Designing a nanobody against ThiS

The surface this nanobody covers is a set of beta strands and neighboring loops, where hydrophobic side chains lie among polar and charged ones. It belongs to the thiamine biosynthesis protein ThiS from Polyangiaceae. Every structure and binding effect described here comes from computation, with nothing measured.

Target sequence: MVVIELYGVARLRAGHDHVEVEASSLGEAIQALGARCPALSPHVVEGPRLSPSYLVAVNGRHLTADPDTPLAEGDVVVLLSADAGG

Starting nanobody: QVQLVESGGGLVQAGGSLKVSCAASGRTLSNDFIAWFRQAPGKEREFVSGIDRDGDEYYADSVKGRFTISRDNTKNTVSLQMDSLKPEDTAVYYCAAFLVIRSGGRWRIIAPYWGQGTQVTVSS

In silico complex, binder last:
């Protein structure tokens, strides 16, 4: 399981602070997030891709938006937004 | 308190180059995620490039091979070298610092601190 933490507008649209998904790549995680939380499409996610206004930090270290980024069991993905909305 | 100031924007012809810089005060940026975003009129702010705390560099597909991000920890600055500029690169460029802290035994990332932006205009 990979944990996706949501903040700001993404959290409000999804209605959850976090979502747990099965994924071995960022693209898989993003696609699973969109399936669980359809309200995030298309403004936050679309298929395996993040909106241009978003990127992620993996385990508080790795910054990426590349859908091919590998993920492992227990990874924590924080969705980061340029959106100033509160 | 963290303050970010962008500089280096301007007017340049297509095919030209510019370097924009982001200087920080109130916090050493060496452990933070630093990103450049840009916003063209009538469009949402979009990710351009980033540098993580390990020094790994990230680029949007639209700028790969043309833009280079770098960090100078001695000057507490992050810079974006923009080569082969196109009219579609015209935007206000914003520096953002995503502050990484340790709280409750885990890493936390707080909402970004933004600079005021620097205008980059690429004419044909």
């Amino acid at each position: 399981m990979v944990v996706i933490e949501l903040y700001g507008v993404a959290r409000l649209r999804a209605g959850h602070d976090h979502v747990e998904v099965e994924a071995s790549s960022l693209g898989e995680a993003i696609q699973a997030l969109g399936a669980r939380c359809p309200a995030l499409s298309p403004h936050v996610v679309e298929g395996p891709r993040l909106s241009p206004s978003y990127l992620v930090a993996v385990n508080g270290r790795h910054l990426t938006a590349d859908p091919d980024t590998p993920l492992a069991e227990g990874d924590v993905v924080v969705l980061l937004s340029a959106d100033a909305g509160g | 308190q963290v303050q970010l100031v962008e500089s280096g924007g301007g007017l340049v012809q297509a095919g030209g180059s510019l370097k924009v810089s982001c200087a920080a005060s109130g916090r050493t940026l060496s452990n933070d995620f630093i990103a450049w975003f840009r916003q063209a009129p009538g469009k949402e702010r979009e990710f351009v490039s980033g540098i993580d705390r390990d020094g790994d560099e990230y680029y949007a597909d639209s700028v790969k091979g043309r833009f280079t991000i770098s960090r100078d920890n001695t000057k507490n600055t992050v810079s974006l070298q923009m080569d082969s500029l196109k009219p579609e690169d015209t935007a206000v460029y914003y520096c953002a610092a995503f502050l990484v802290i340790r709280s409750g035994g885990r890493w936390r990332i707080i909402a970004p601190y933004w600079g005021q932006g620097t205008q980059v205009t690429v004419s044909s």

Residues are numbered sequentially along each chain, without an antibody scheme. All mutations are in the binder, and each variant is compared with the baseline, the best design so far. The starting nanobody, our first baseline, cannot be placed reliably on the target.

What happens with D to M at position 52 in CDR2 and W to R at position 107 in CDR3? Predicted binding is weaker. The pair removes an acid and exchanges an aromatic ring for a positive charge, but neither design has a dependable pose, so contacts cannot explain the result.

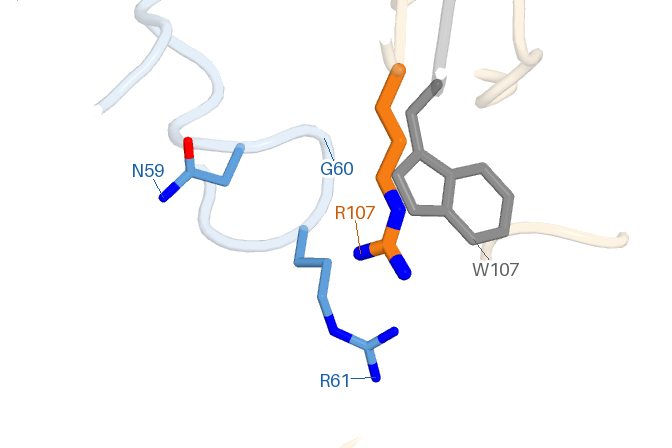
W to R at position 107 near target N59, G60 and R61, with the old side chain gray, the new one orange and target residues blue. Each close-up shows one of several predicted models, with close polar atoms joined by dashes; the text follows the consensus of the predictions, so the two can differ.

How about Y to A at position 58 in CDR2 with R to K at position 108 in CDR3? This is computed to be favorable, and both mutations enter the baseline. A credible pose appears, with binder A58 against target L63 and binder K108 grazing target Y7. Shedding a bulky ring may let CDR2 settle, though either mutation could be responsible.

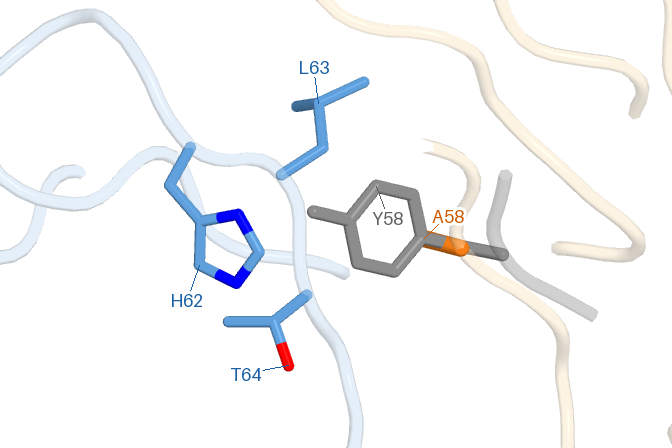
Y to A at position 58, beside target H62, L63 and T64.

What follows from D to R at position 52 and V to K at position 100 in CDR3? The pair is predicted to be severely damaging, and the pose becomes uncertain. Binder D52 lies against target R61 and L63 in the baseline, while binder V100 brushes target L80. Positive charges beside an arginine and a leucine are plausibly poor matches.

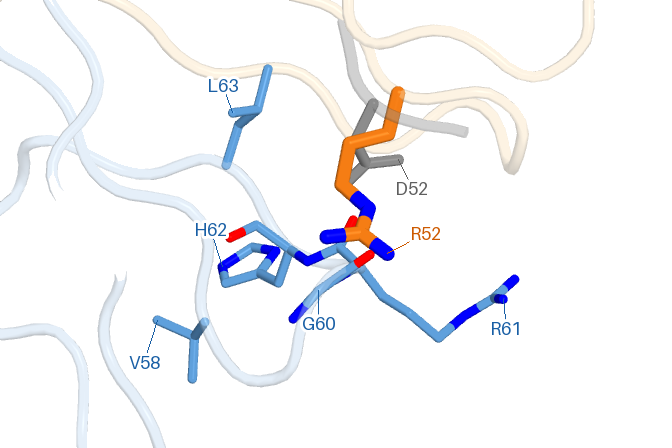
D to R at position 52, laid onto the earlier pose, with target G60, R61 and L63.

Suppose we combine I to F at position 51, F to V at position 98 and R to S at position 106? Predicted binding is much weaker, with no reliable placement. In the baseline, binder I51 skims target L63, binder F98 rests on target L80 and S81, and binder R106 hydrogen-bonds to the target's D17 backbone. Shortening the two CDR3 residues may remove anchors, though the enlargement in CDR2 could also matter.

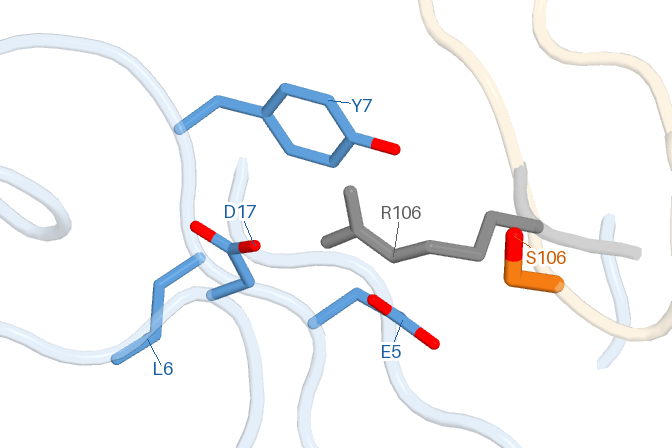
R to S at position 106, with target E5, Y7 and D17.

What of F to N at position 33 in CDR1 and I to P at position 109 in CDR3? These are predicted to be tolerated, with essentially no change, and the baseline stays. Binder N33 keeps target L63 but gives up the ring's contacts with A57, G60 and R61. Binder P109 meets target Y7, V78 and L80, as isoleucine does. New contacts elsewhere, including binder F98 with target L55, may offset the losses.

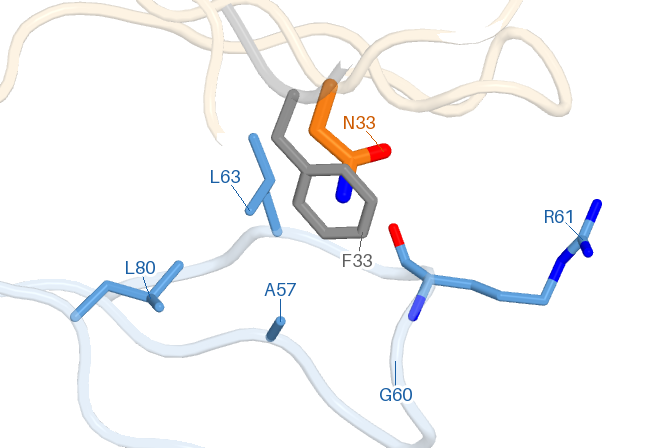
F to N at position 33, among target A57, G60, R61 and L63.

Where do I to L at position 109 and P to D at position 112 take us? They are computed to be strongly favorable, and both are carried forward. Binder L109 keeps target Y7 and L80, trades V78 for A84, and forms a backbone hydrogen bond to Y7 as binder W107 loses its own. Binder D112 only grazes target S81 and G85, whereas proline leans on A84. Binder R106 shifts from target D17 to H18, and W107 bonds to the target's N59 backbone, suggesting that the pair reseats CDR3.

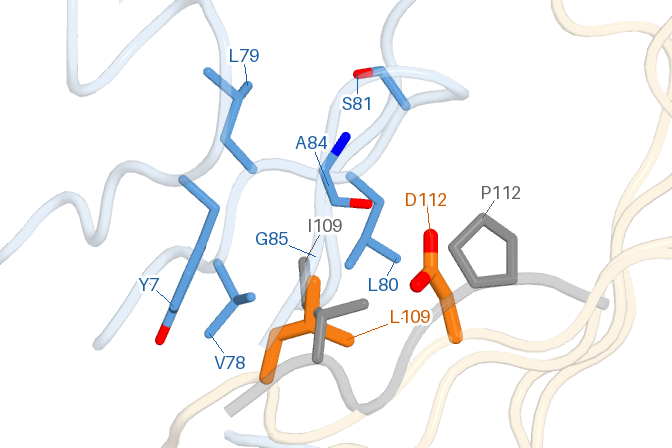
I to L at position 109 and P to D at position 112, with target Y7, L80, S81 and A84.

What about R to T at position 53, L to V at position 109 and I to S at position 110? The combination is predicted to be harmful. Binder T53 lacks arginine's hydrogen bond to the target's G60 backbone. Binder V109 retains target Y7 but loses the backbone bond, along with L80 and A84. Position 110 makes no lasting contact either way, so shorter reach at the other two sites is a reasonable suspect.

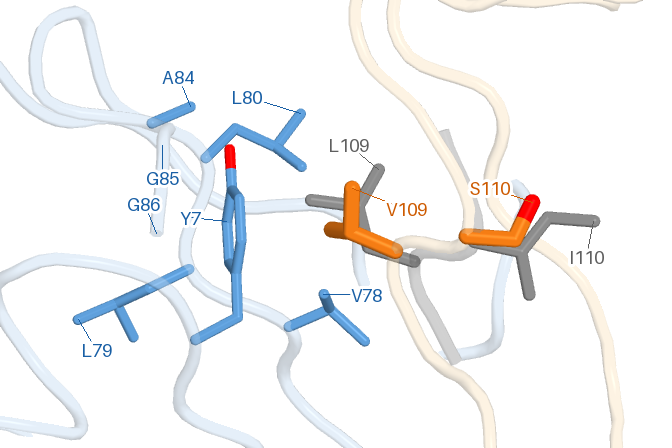
L to V at position 109 and I to S at position 110, near target Y7, L80 and A84.

How does the design respond to F to W at position 33, V to L at position 100 and A to T at position 111? Predicted binding is far weaker. Binder W33 gains a hydrogen bond to the target's R61 backbone but loses A57, and binder R53 loses its bond to target G60. Binder L100 engages only target V78, where valine lightly touches G60, V78 and L80; position 111 stays clear. The larger side chains may crowd this patch.

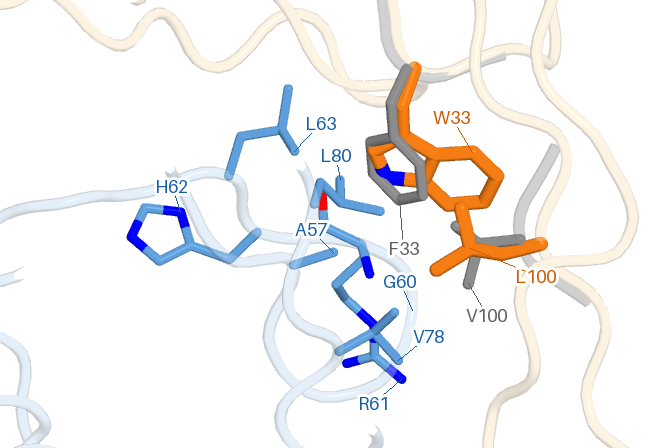
F to W at position 33 and V to L at position 100, with target G60, R61, L63 and V78.

And F to L at position 98 with L to Y at position 109? This is computed to be unfavorable. Binder L98 holds target L80 but loses S81, while binder Y109 keeps target Y7 and L80 but loses A84. Binder R106 also leaves target H18. The ring and the leucine apparently fit better in their baseline places.

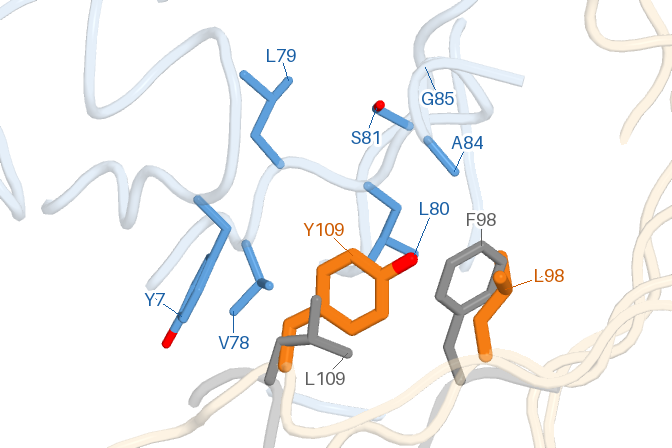
F to L at position 98 and L to Y at position 109, near target Y7, L80, S81 and A84.

What comes of D to F at position 32, F to S at position 33 and A to S at position 111? The set is predicted to be advantageous and becomes the baseline. Positions 32 and 111 stay off the target, and binder S33 retains only target L63. Binder W114 gains target S81 as binder F98 loses it, and binder R53 leaves target G60 to lie against R61, despite their like charges. These contacts offer no clear explanation for the gain.

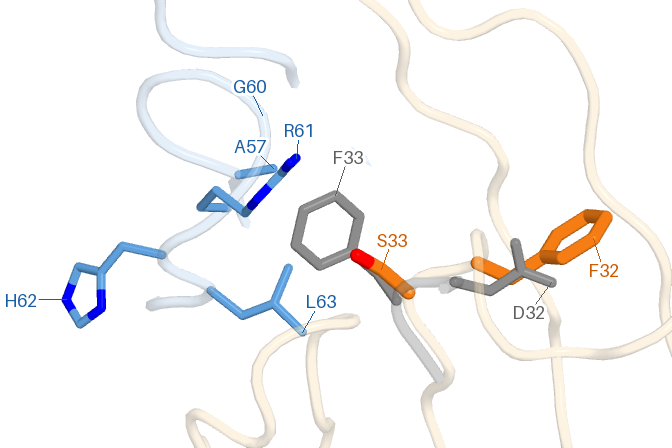
D to F at position 32 and F to S at position 33, with target G60, R61 and L63.

How do R to W at position 53, V to Q at position 100 and D to F at position 112 fare? They are predicted to be very harmful. Binder W53 removes the like-charge pairing with target R61 and bonds to the G60 backbone, which looks attractive. However, binder Q100, touching target G60 as valine does, brings an amide near a hydrophobic patch. Binder F112 only skims target S81, which binder W114 loses. These costs may outweigh any relief.

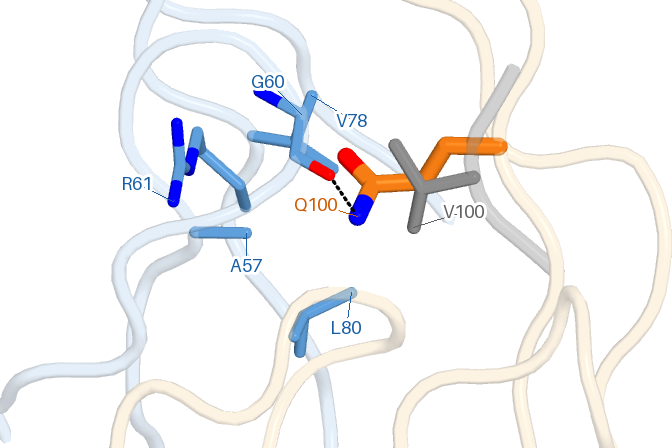
V to Q at position 100, with target G60, V78 and L80.

What is the effect of I to V at position 34 and A to L at position 58? Predicted binding is weaker. Binder V34 loses a faint contact with target L63, while binder L58 keeps L63 and adds T64. Binder R53 parts from target R61, so the extra bulk may displace CDR2.

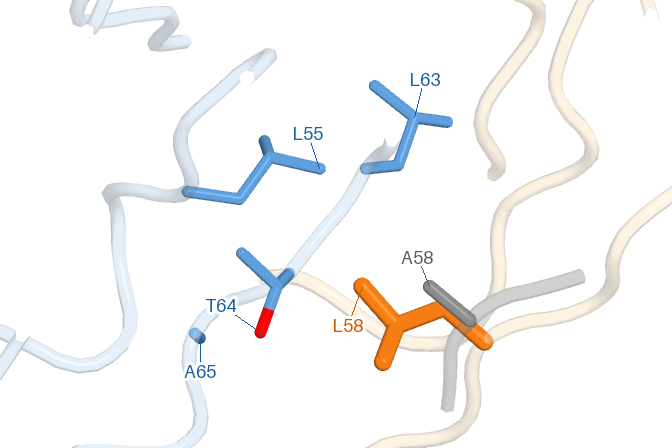
A to L at position 58, beside target L55, L63 and T64.

What if F to L at position 98 accompanies R to N at position 106? This is computed to be highly unfavorable, leaving no trustworthy pose. Baseline F98 contacts target L80, and baseline R106 forms a salt bridge with target E5 and a hydrogen bond to H18. Asparagine lacks arginine's charge and reach. The earlier L98 variant keeps a pose, which casts suspicion on N106 without isolating it.

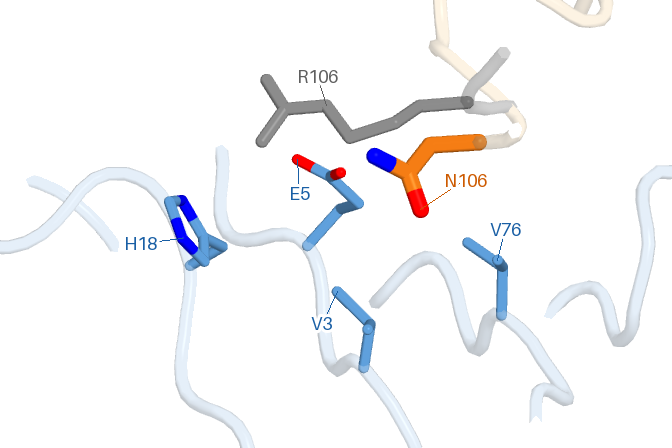
R to N at position 106, with target V3, E5 and H18.

How does R to H at position 53 go with F to A at position 98? Predicted binding is much weaker, and the placement is again doubtful. Histidine should ease repulsion from target R61, but may lose arginine's contact with it. Alanine probably cannot cover target L80 as the binder's ring does.

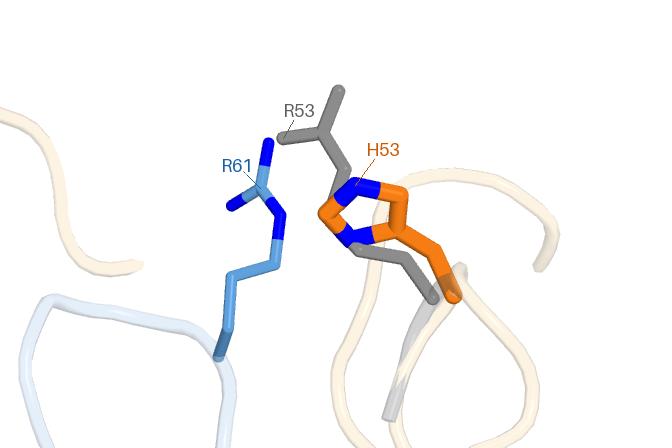
R to H at position 53, laid onto the earlier pose, beside target R61.

What do G to S at position 50 and L to Q at position 109 bring? They are predicted to be badly damaging, with no convincing pose. Binder G50 sits close enough to brush target L63, perhaps leaving little room for a side chain. Glutamine is polar, and likely a poor substitute for binder L109 against target Y7 and L80.

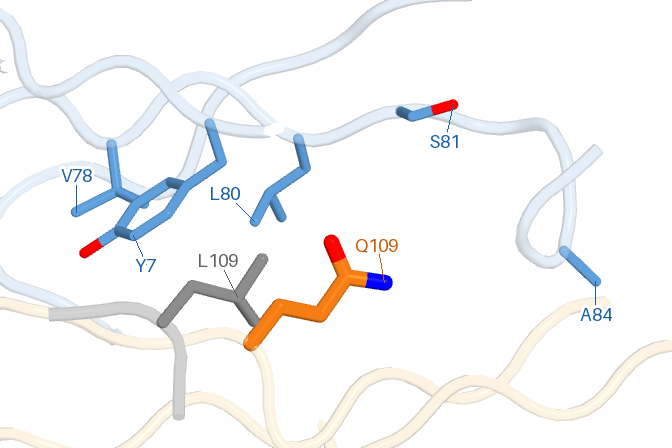
L to Q at position 109, among target Y7, V78 and L80.

Now what about W to S at position 107 and D to E at position 112? The pair is computed to be strongly unfavorable. Binder S107 keeps target V76 but loses tryptophan's contacts with N59 and G60, including the hydrogen bond. Binder E112 grazes target S81 instead of A84 and G85, while binder W114 loses S81 and binder R106 loses its bond to target H18. Both ends of this CDR3 stretch seem to loosen.

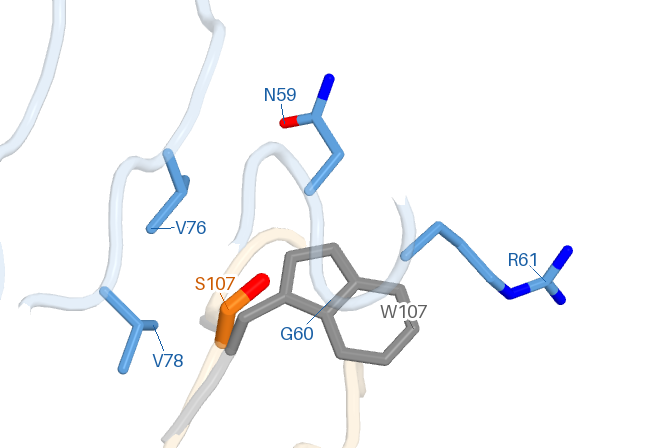
W to S at position 107, with target N59, G60 and V76.

What results from N to T at position 31 and V to I at position 100? Predicted binding is stronger, and both join the baseline. Position 31 has no persistent contact before or after. Binder I100 rests on target L80, where valine meets G60. Isoleucine keeps valine's branching and adds a carbon, which may help it reach this hydrophobic surface, though T31 could contribute indirectly.

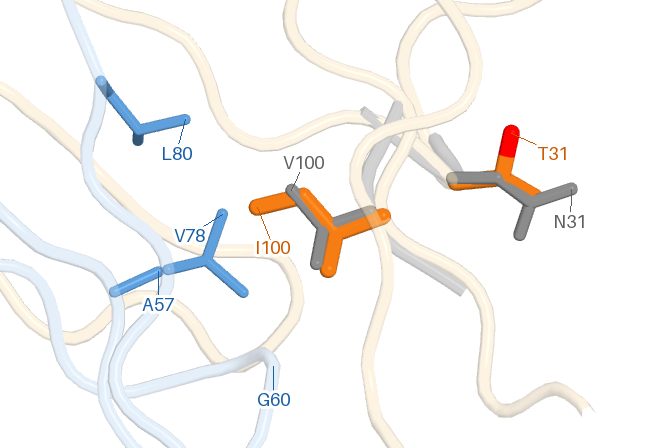
V to I at position 100 and N to T at position 31, with target G60, V78 and L80.

How about T to S at position 28, E to P at position 57 and W to P at position 107? These are predicted to be helpful, and all are kept. Positions 28 and 57 remain off the target. Binder P107 gives up the hydrogen bond to target N59 but still contacts N59, G60 and V76, and adds V78. Binder I100 gains target G60 and V78, and binder R106 gains V76 while losing its bond to H18. A compact, rigid proline may let the loop lie closer.

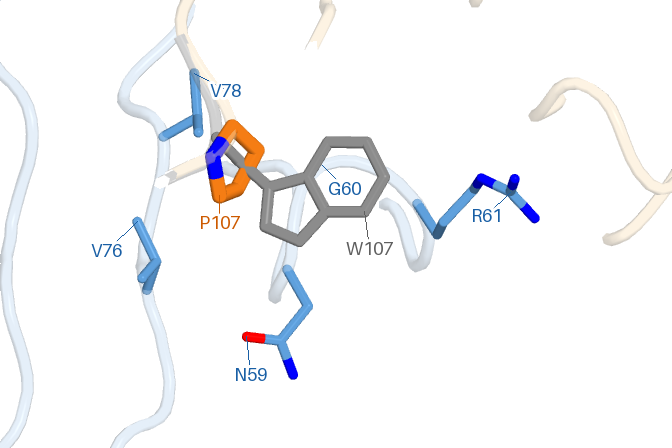
W to P at position 107, with target N59, G60, V76 and V78.

What happens with A to N at position 58, F to D at position 98 and L to F at position 109? Predicted binding is far weaker, and the pose can no longer be trusted. In the baseline, these binder residues meet target L63, L80, and Y7 with L80, respectively. An acid against L80 is a likely liability, but the other mutations also disturb hydrophobic contacts.

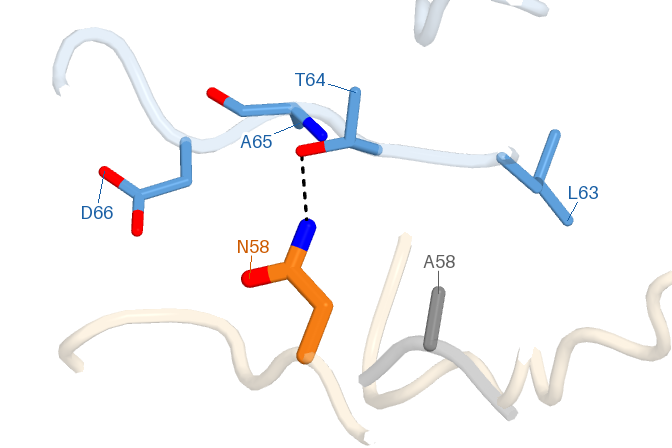
A to N at position 58, beside target L63, T64 and D66.

The best design overall is the baseline that introduces S28, P57 and P107. Its modelled interface is confident, and its predicted binding is much stronger than the starting nanobody's.

Final nanobody: QVQLVESGGGLVQAGGSLKVSCAASGRSLSTFSIAWFRQAPGKEREFVSGIDRDGDPAYADSVKGRFTISRDNTKNTVSLQMDSLKPEDTAVYYCAAFLIIRSGGRPKLISDYWGQGTQVTVSS

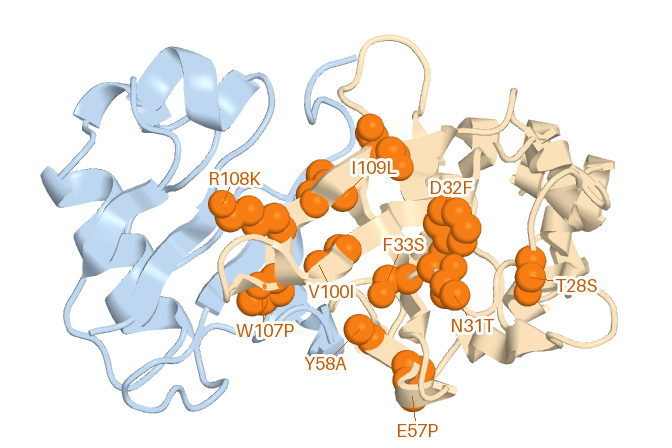
The final complex, with the target pale blue, the binder pale orange and side chains that differ from the start as orange spheres.

So what does this target want? The predictions favor hydrophobic CDR3 side chains over target Y7, V76, V78 and L80: an aromatic F98, a branched I100, a compact P107, and L109 with its backbone bond to Y7. They also favor a long, positive R106 forming a salt bridge with target E5.

Around target L63, small binder residues such as S33 and A58 fit. Target R61 is met by acidic binder D52 and D54, the latter in a salt bridge, and by binder R53, which no replacement variant improves on despite the like charge. The unmutated framework also contributes: binder F37 and F47 cover target L55, binder residues 44 to 47 engage target P52 and S53, and binder W114 meets target S81 and A82.

The predictions argue against polar or charged side chains at binder positions 98, 100 and 109, a smaller residue at 98 or 106, bulk at 58, and a positive charge at 52. Because every variant combines mutations, these preferences are inferences from the pattern, and whether any design really binds remains unknown.